The site on this DUF669 domain-containing protein presented a mixed chemical problem. A small nonpolar patch on a helix lay among loops and strands rich in lysine and arginine. A binder had to cover that patch while accommodating flexible, charged side chains that are costly to remove from water.

Target sequence: MANLNGFNASEVEPNHVFEAIPAGKYIAAITSSEMKPTKRGDGSYLELELTVIEGEYQNRKVWDRLCINHPNELTQKIARGNLSAICRAVSVLEPKDSVELHNLPMQITVRCKTRPETSEIDNEIKGYTAIPSQETNATEESTNSDPPPWKR

Starting design, a helical minibinder of 91 residues: GYYEREKEVKRVLNKLGLLMYLYSQMKFKSDEEFYNAVVKTIYELPLENIDLLIEKYEEFLKNLEDAPRPSIFDDVLIQIREVRKRRREAQ

Here is the predicted structure of the unmutated complex.
């Protein structure tokens, strides 16, 4: 038994009320991954936790679940395409374990999606790309990090 | 006939699948471009065949209920239903 005198729920934001981050592009890295079976056992999906690593929403997390093994060809093809995009974004083209993709910066495109059954707003990752390079600005832009044109 | 109707619905389903794949590959300039292509594809069917399209699309989603799926699969069903609603209201 615990005394709750002075507690007012209207003054405290409930933990289960989770606000999505705004739709947009973020620099993020995979911070956790796990392969899990589908409920029927006829497939498996890679569960990814991505953490925003810079900007206003630093340390916020977004999840994706890539069903890379499934009897439905379209589902599998889209999921494998996303995994390929991740591998290309971080330049690890032949990972032997998903841990090889961890803590490598990439750009993610995030959208907001309303869950139909609860009206809660969730984030969804729309795509994975390499961090925008400095490749095209060598002649006029003044940043020292831009590569020379001949290095593309 | 019935066979012709199912054949046309299957063609549209396959085209919707291709559009969803291309969207996942970032091949559209905007979400608007993607959804315009989706709506245009649904309009290839006569109104009376859209109920069968919905039936077959819902069967596709039912076969995925045991696994994570791209949210655009659900978005496209919403578009099919909205097109049917608009066309019924325009009659």
């Amino acid at each position: 038994m615990a005394n709750l005198n002075g507690f007012n729920a209207s003054e405290v934001e409930p933990n289960h009320v989770f606000e999505a981050i705004p739709a947009g592009k973020y620099i993020a890295a995979i911070t956790s991954s796990e392969m899990k079976p589908t409920k029927r056992g006829d497939g498996s999906y890679l569960e990814l936790e991505l953490t925003v690593i810079e900007g206003e929403y630093q340390n916020r997390k977004v999840w994706d679940r890539l069903c890379i093994n499934h009897p439905n060809e379209l589902t599998q093809k889209i999921a494998r395409g996303n995994l390929s995009a991740i591998c290309r974004a971080v330049s690890v083209l032949e990972p032997k374990d998903s841990v090889e993709l961890h803590n490598l910066p990439m750009q993610i495109t995030v959208r907001c999606k309303t869950r139909p059954e609860t009206s809660e707003i969730d984030n969804e990752i729309k795509g994975y790309t390499a961090i925008p390079s400095q490749e095209t600005n060598a002649t006029e832009e003044s940043t020292n990090s831009d590569p020379p044109p001949w290095k593309r | 006939g019935y066979y012709e109707r199912e054949k046309e619905v299957k063609r549209v389903l396959n085209k919707l699948g291709l559009l969803m794949y291309l969207y996942s590959q970032m091949k559209f300039k905007s979400d608007e471009e993607f959804y315009n292509a989706v709506v245009k594809t649904i309009y290839e069917l006569p109104l009376e065949n859209i109920d069968l399209l919905i039936e077959k699309y819902e069967e596709f989603l039912k076969n995925l209920e045991d696994a994570p799926r791209p949210s655009i699969f659900d978005d496209v069903l919403i578009q099919i239903r909205e097109v049917r609603k608009r066309r019924r209201e325009a009659q």

All structures and outcomes came from computing and comparing predicted complexes, and none was measured. Each variant was made from the best design so far, called the baseline, and judged against it.

## Variant 1: Asp66Glu + Ala67Val

Both edits fell in the binder loop between helices 3 and 4. Asp66 had formed a backbone hydrogen bond with target Lys39 and a salt bridge with Arg40, while lying near the like charge of Asp42. Ala67 had rested against target Thr38.

Predicted binding improved, and the variant became the baseline. Glu66 formed a salt bridge with target Lys39, and Val67 reached Cys67 and His70 as well as Thr38. The longer acid may have eased repulsion from Asp42, and the branched valine may have filled more space, but their contributions were not separated.

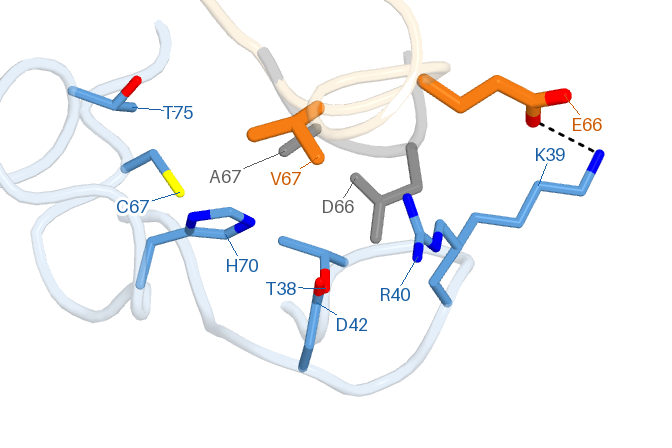
Asp66Glu + Ala67Val near target Thr38, Lys39, Arg40, Cys67 and His70, with old side chains in gray, new ones in orange and target residues in blue. The close-ups each come from a single predicted structure, whose polar contacts are dashed; the text goes by what most predictions agree on, which may be fewer bonds.

## Variant 2: Ser24Asp + Asp31Asn

Ser24, on binder helix 1, had lain against target Ile78, and Asp31, on helix 2, had paired with target Lys126.

Computed binding went down sharply, and no reliable placement of the binder emerged. A carboxylate beside nonpolar Ile78 would be costly to bury, and a neutral amide at position 31 could not keep the salt bridge. Either could have been responsible.

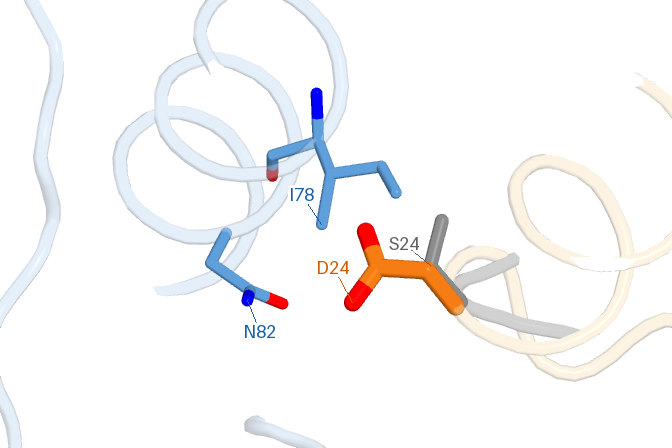
Ser24Asp, overlaid on the baseline pose, with target Ile78 and Asn82.

## Variant 3: Met26Asn

Met26, in the loop after binder helix 1, had only grazed target Lys126.

The asparagine variant ranked far lower, and its position on the target was uncertain. So slight a contact did not explain the size of the loss, although the nonpolar methionine may have helped to shape the loop.

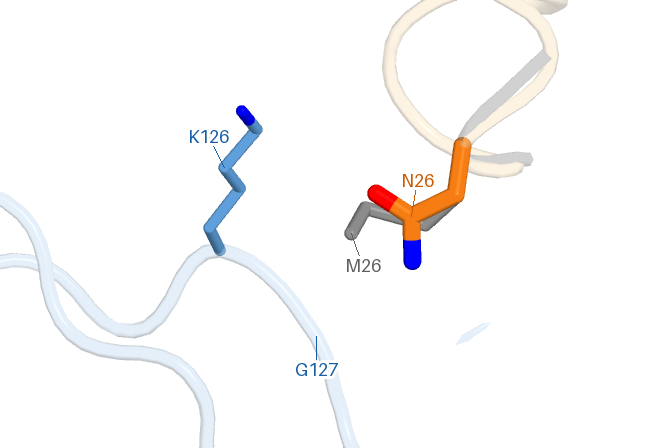
Met26Asn, superimposed on the baseline pose, beside target Lys126 and Gly127.

## Variant 4: Gly17Lys + Glu66Gln

Gly17, on binder helix 1, had been in marginal contact with target Leu74, while Glu66 had formed the salt bridge to target Lys39.

Predicted binding was much weaker, with no dependable model of the complex. Lysine may have crowded a close approach to the target helix, and glutamine removed a charge that complemented a basic loop. Both edits also made the binder more positive against an already positive site.

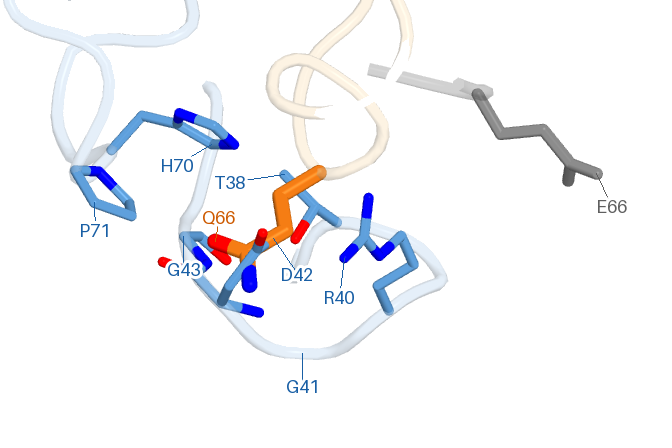
Glu66Gln, laid onto the baseline pose, near target Thr38, Arg40, Asp42 and His70.

## Variant 5: Tyr21Phe

This edit removed the hydroxyl from Tyr21, a residue of binder helix 1 that had leaned on target Lys77.

The modelled interface improved, and Tyr21Phe was carried forward with Asp66Glu + Ala67Val. Phe21 still lay against Lys77, so the contacts offered no clear explanation. A purely nonpolar ring may have better suited the hydrocarbon stem of the lysine and the nearby hydrophobic patch.

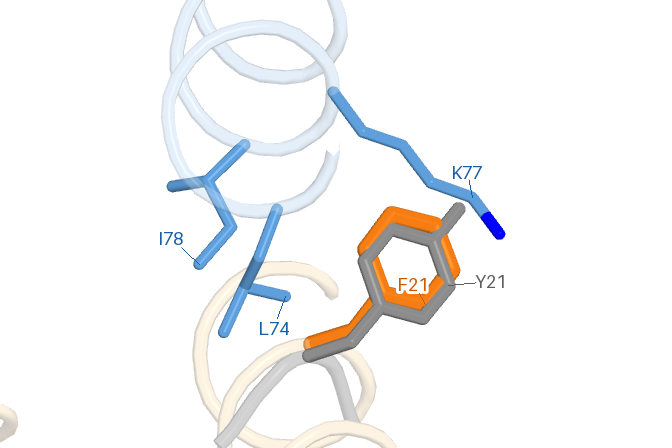
Tyr21Phe with target Leu74, Lys77 and Ile78.

## Variant 6: Val67Ser + Arg69Asn

In the baseline loop, binder Val67 had sat against target Cys67 and His70, and binder Arg69 had just reached target Glu124.

Predicted binding was greatly reduced. Ser67 hydrogen-bonded to His70, and Asn69 brushed target Thr75. Binder Phe21, Phe60 and Pro68 gained contacts with target Ile78, Asn72 and Cys67, respectively, but Pro70 came away from Ile78. The new contacts apparently did not replace the loop's original nonpolar fit, though neither edit could be blamed alone.

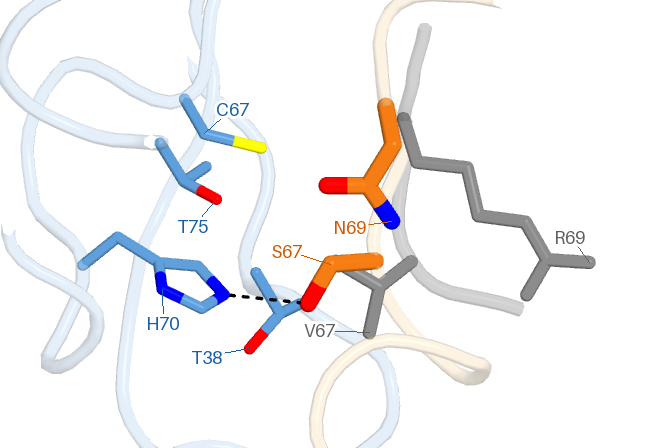
Val67Ser + Arg69Asn among target Thr38, Cys67, His70 and Thr75.

## Variant 7: Met26Asn with Phe21 present

Met26Asn was repeated on the newer baseline, in which binder Met26 had settled against target Gly127.

Once again the variant ranked far lower. Asn26 made no lasting contact with the target, and binder Tyr23 lost a hydrogen bond to target Arg111. Glycine leaves the surface of a strand open, and a long, flexible methionine could plausibly cover it where a short amide could not. Because the earlier loss had occurred without that contact, Met26 may also have supported the binder's local structure.

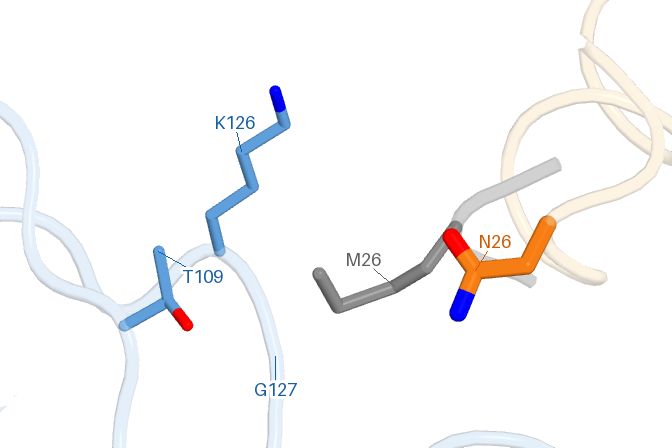
Met26Asn with target Thr109, Lys126 and Gly127.

## Variant 8: Pro70Ile + Ser71Tyr

Binder Pro70, at the end of the loop, had contacted target Ile78. Ser71, at the start of helix 4, had hydrogen-bonded to target Glu124 through both backbone and side chain.

The modelled interface deteriorated markedly. Ile70 touched target Thr75 instead of Ile78, and Tyr71 lay across Arg111, Glu124 and Lys126 without the serine's hydrogen bonds. Binder Asp74 gained a salt bridge with target Lys113, but Arg69 approached the like charge of target Arg115, and the bond from Tyr23 to Arg111 disappeared. Together, the bulkier residues probably displaced a closely fitted turn.

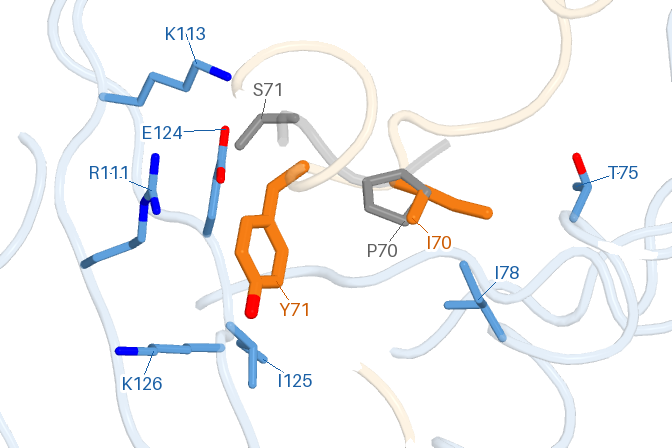
Pro70Ile + Ser71Tyr near target Thr75, Ile78, Arg111, Glu124 and Lys126.

## Variant 9: Met26Ala + Glu65Arg

These edits lay in separate binder loops, where Met26 had covered target Gly127 and Glu65 had formed a salt bridge with target Arg40.

Computed binding fell steeply, and the binder could not be placed with confidence. Alanine removed most of the methionine's nonpolar surface, while arginine set a positive charge opposite Arg40. Both were plausible causes.

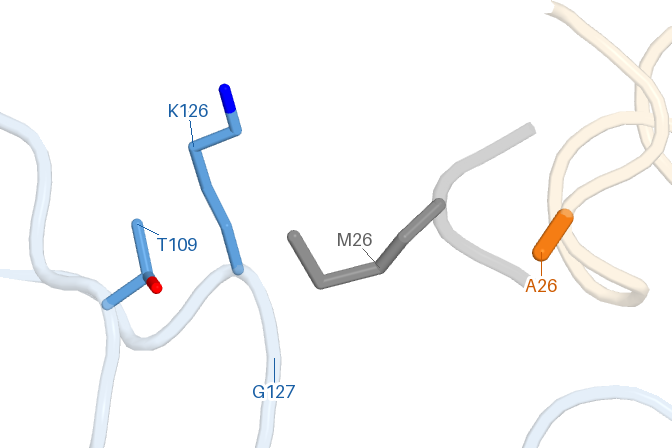
Met26Ala beside target Thr109, Lys126 and Gly127.

## Variant 10: Pro70Lys

Binder Pro70, which had rested on target Ile78, was here replaced on its own.

Predicted binding was weaker. Lys70 formed a salt bridge with target Asp64 and a hydrogen bond to the backbone of Ile125, and binder Phe21 gained contact with Ile78. The new polar interactions probably did not repay the cost of desolvating a lysine and giving up the rigid, nonpolar proline ring.

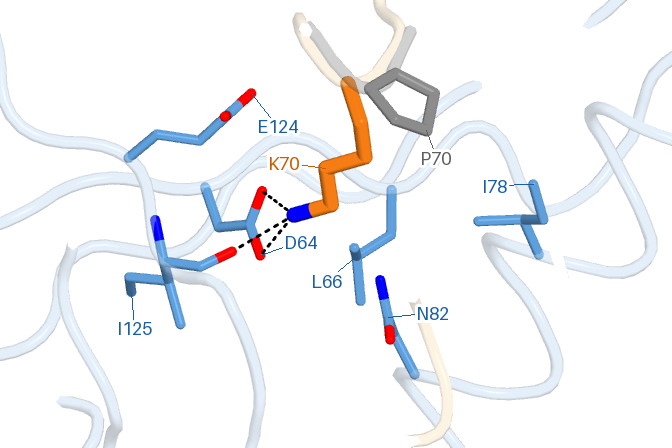
Pro70Lys with target Asp64, Ile78 and Ile125.

## Variant 11: Gly17Leu

Leucine was introduced on binder helix 1, where Gly17 had only skimmed target Leu74.

The variant ranked far below the baseline and gave no trustworthy pose. Although leucine matched Leu74 chemically, there may have been no room for it. This reading also fitted the variant containing Gly17Lys, and suggested that glycine let the helices approach closely.

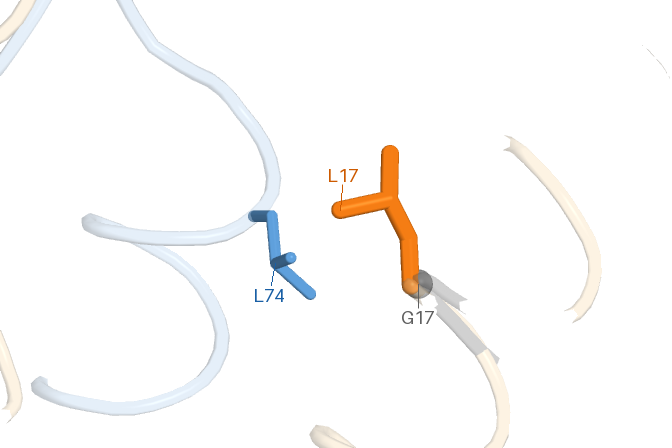
Gly17Leu, overlaid on the baseline pose, next to target Leu74.

## Variant 12: Ser71Tyr

With Pro70 retained, this edit altered only binder Ser71, the hydrogen-bonding partner of target Glu124.

A large reduction in predicted binding followed. Tyr71 touched Glu124 without hydrogen-bonding to it, and binder Tyr23 again lost its bond to target Arg111. Ser71Tyr was therefore sufficient for a large loss without Pro70Ile. Serine holds its hydroxyl near the backbone, where both can engage one glutamate, whereas tyrosine probably carried its hydroxyl too far out.

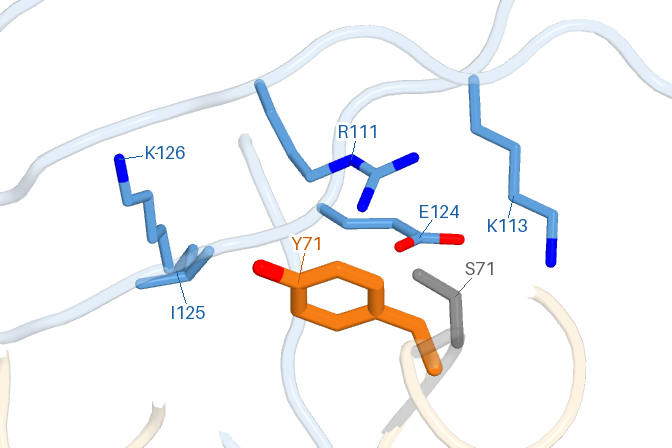
Ser71Tyr among target Arg111, Lys113, Glu124 and Lys126.

## Variant 13: Tyr23Arg + Phe73Leu

Tyr23, on binder helix 1, had hydrogen-bonded to target Arg111 and lain along Lys126. Phe73, on helix 4, had covered target Leu74 and Ile78.

Computed binding went down substantially, leaving the arrangement of the complex unresolved. Arginine would have faced positive neighbours, and leucine would have covered less of the hydrophobic patch. The share due to each edit remained unknown.

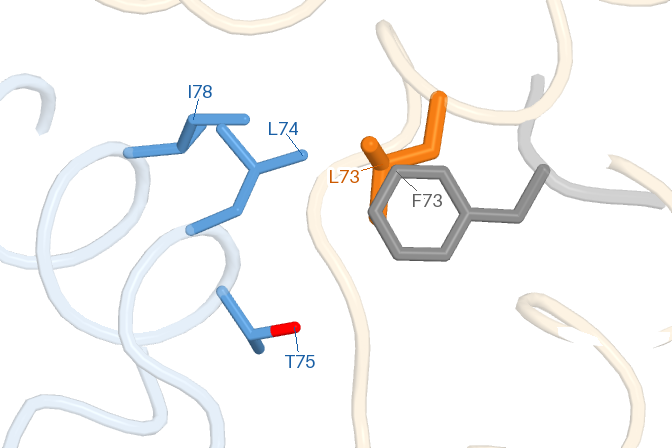
Phe73Leu with target Leu74, Thr75 and Ile78.

## Variant 14: Ile50Leu

Ile50, on binder helix 3, had made no consistent contact with the target.

Predicted binding was essentially unchanged, and the edit was not carried forward. Leu50 also stayed clear of the target. An exchange between similar hydrophobic residues away from the interface probably left the binding surface intact.

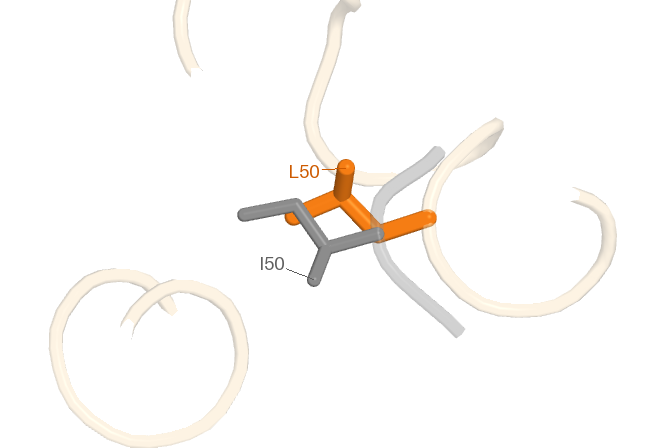
Ile50Leu, with no target residue near enough to be drawn.

## Variant 15: Glu66Asp + Val67Ala

These edits restored the starting loop while keeping Phe21. Binder Glu66 had paired with target Lys39, and Val67 had contacted target Cys67 and His70.

The reversion ranked lower. Asp66 regained its backbone hydrogen bond with Lys39 and its salt bridge with Arg40, and binder Phe60 met target Asn72. Ala67, however, made only glancing contact with Thr38, Cys67 and His70. Looser packing was a possible cause, and the result supported Glu66 and Val67 as a pair without distinguishing between them.

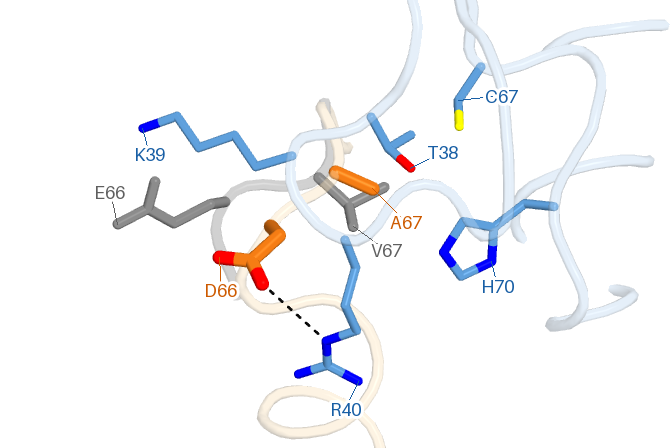
Glu66Asp + Val67Ala near target Thr38, Lys39, Arg40, Cys67 and His70.

## Variant 16: Phe21Tyr + Pro68Ser

Binder Phe21 had lain against target Lys77, and the loop residue Pro68 had nestled against target Tyr45 and Arg65.

Predicted binding was reduced. Tyr21 kept the Lys77 contact, but Ser68 shifted to target His70 and made a backbone hydrogen bond to Thr75. Binder Glu65 gained contacts with target Thr38 and Lys39, while Glu66 lost its packing against Lys39, Val67 left Cys67, and Tyr23 lost its bond to Arg111. Removing the proline may have let the loop rearrange, but tyrosine at position 21 had already ranked below phenylalanine, so the cost of Pro68Ser itself was uncertain.

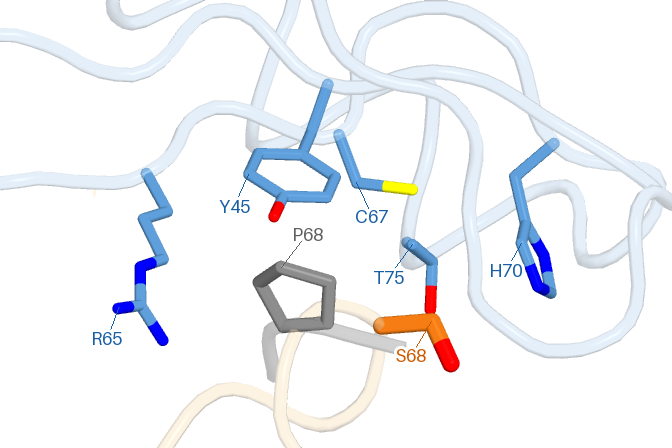
Pro68Ser with target Tyr45, Arg65, Cys67, His70 and Thr75.

## The final design and the preferences of the site

The best design was variant 5, carrying Tyr21Phe + Asp66Glu + Ala67Val. It ranked far higher than the starting design, and its interface was predicted with confidence.

Final sequence: GYYEREKEVKRVLNKLGLLMFLYSQMKFKSDEEFYNAVVKTIYELPLENIDLLIEKYEEFLKNLEEVPRPSIFDDVLIQIREVRKRRREAQ

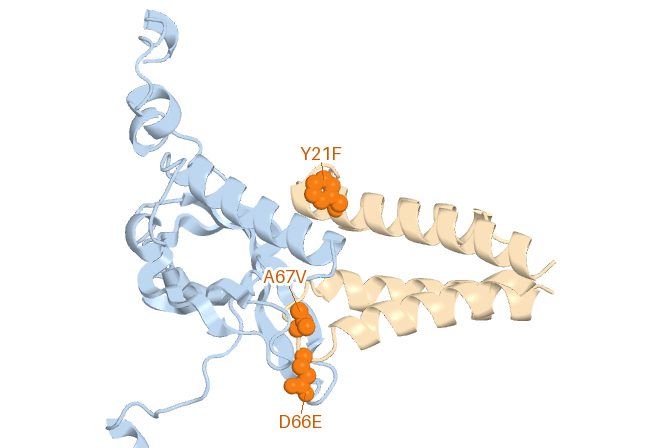
The whole final complex, with the target in pale blue, the binder in pale orange and the side chains of Phe21, Glu66 and Val67 as orange spheres.

On the target helix, the predictions favored a close, largely nonpolar fit, with phenylalanine at binder position 21 against Lys77, glycine at 17 beside Leu74, and proline at 70 on Ile78. Along the strands, they favored a small hydrogen-bonding serine at 71 for Glu124 and a long, nonpolar methionine at 26 over Gly127. Against the target loops, glutamate at 66 and valine at 67 were preferred together, offering an acid to Lys39 and a branched nonpolar group to Cys67 and His70.

Other positions carried the modelled interface but were never edited alone. Binder Phe73 and the small Ser24 covered the hydrophobic patch, Pro68 met target Tyr45 and Arg65, and Tyr23 spanned target Arg111 and Lys126. The binder acids Asp31, Glu65 and Asp75 paired with target Lys126, Arg40 and Arg111, respectively.

The predictions disfavored bulk at binder positions 17 and 71, a short polar residue at 26, and lysine at 70. Less directly, they argued against removing those acids that were tested opposite basic residues, or adding positive charge there. Overall, they favored preserving the close fit of the binder loop over exchanging it for new hydrogen bonds or salt bridges.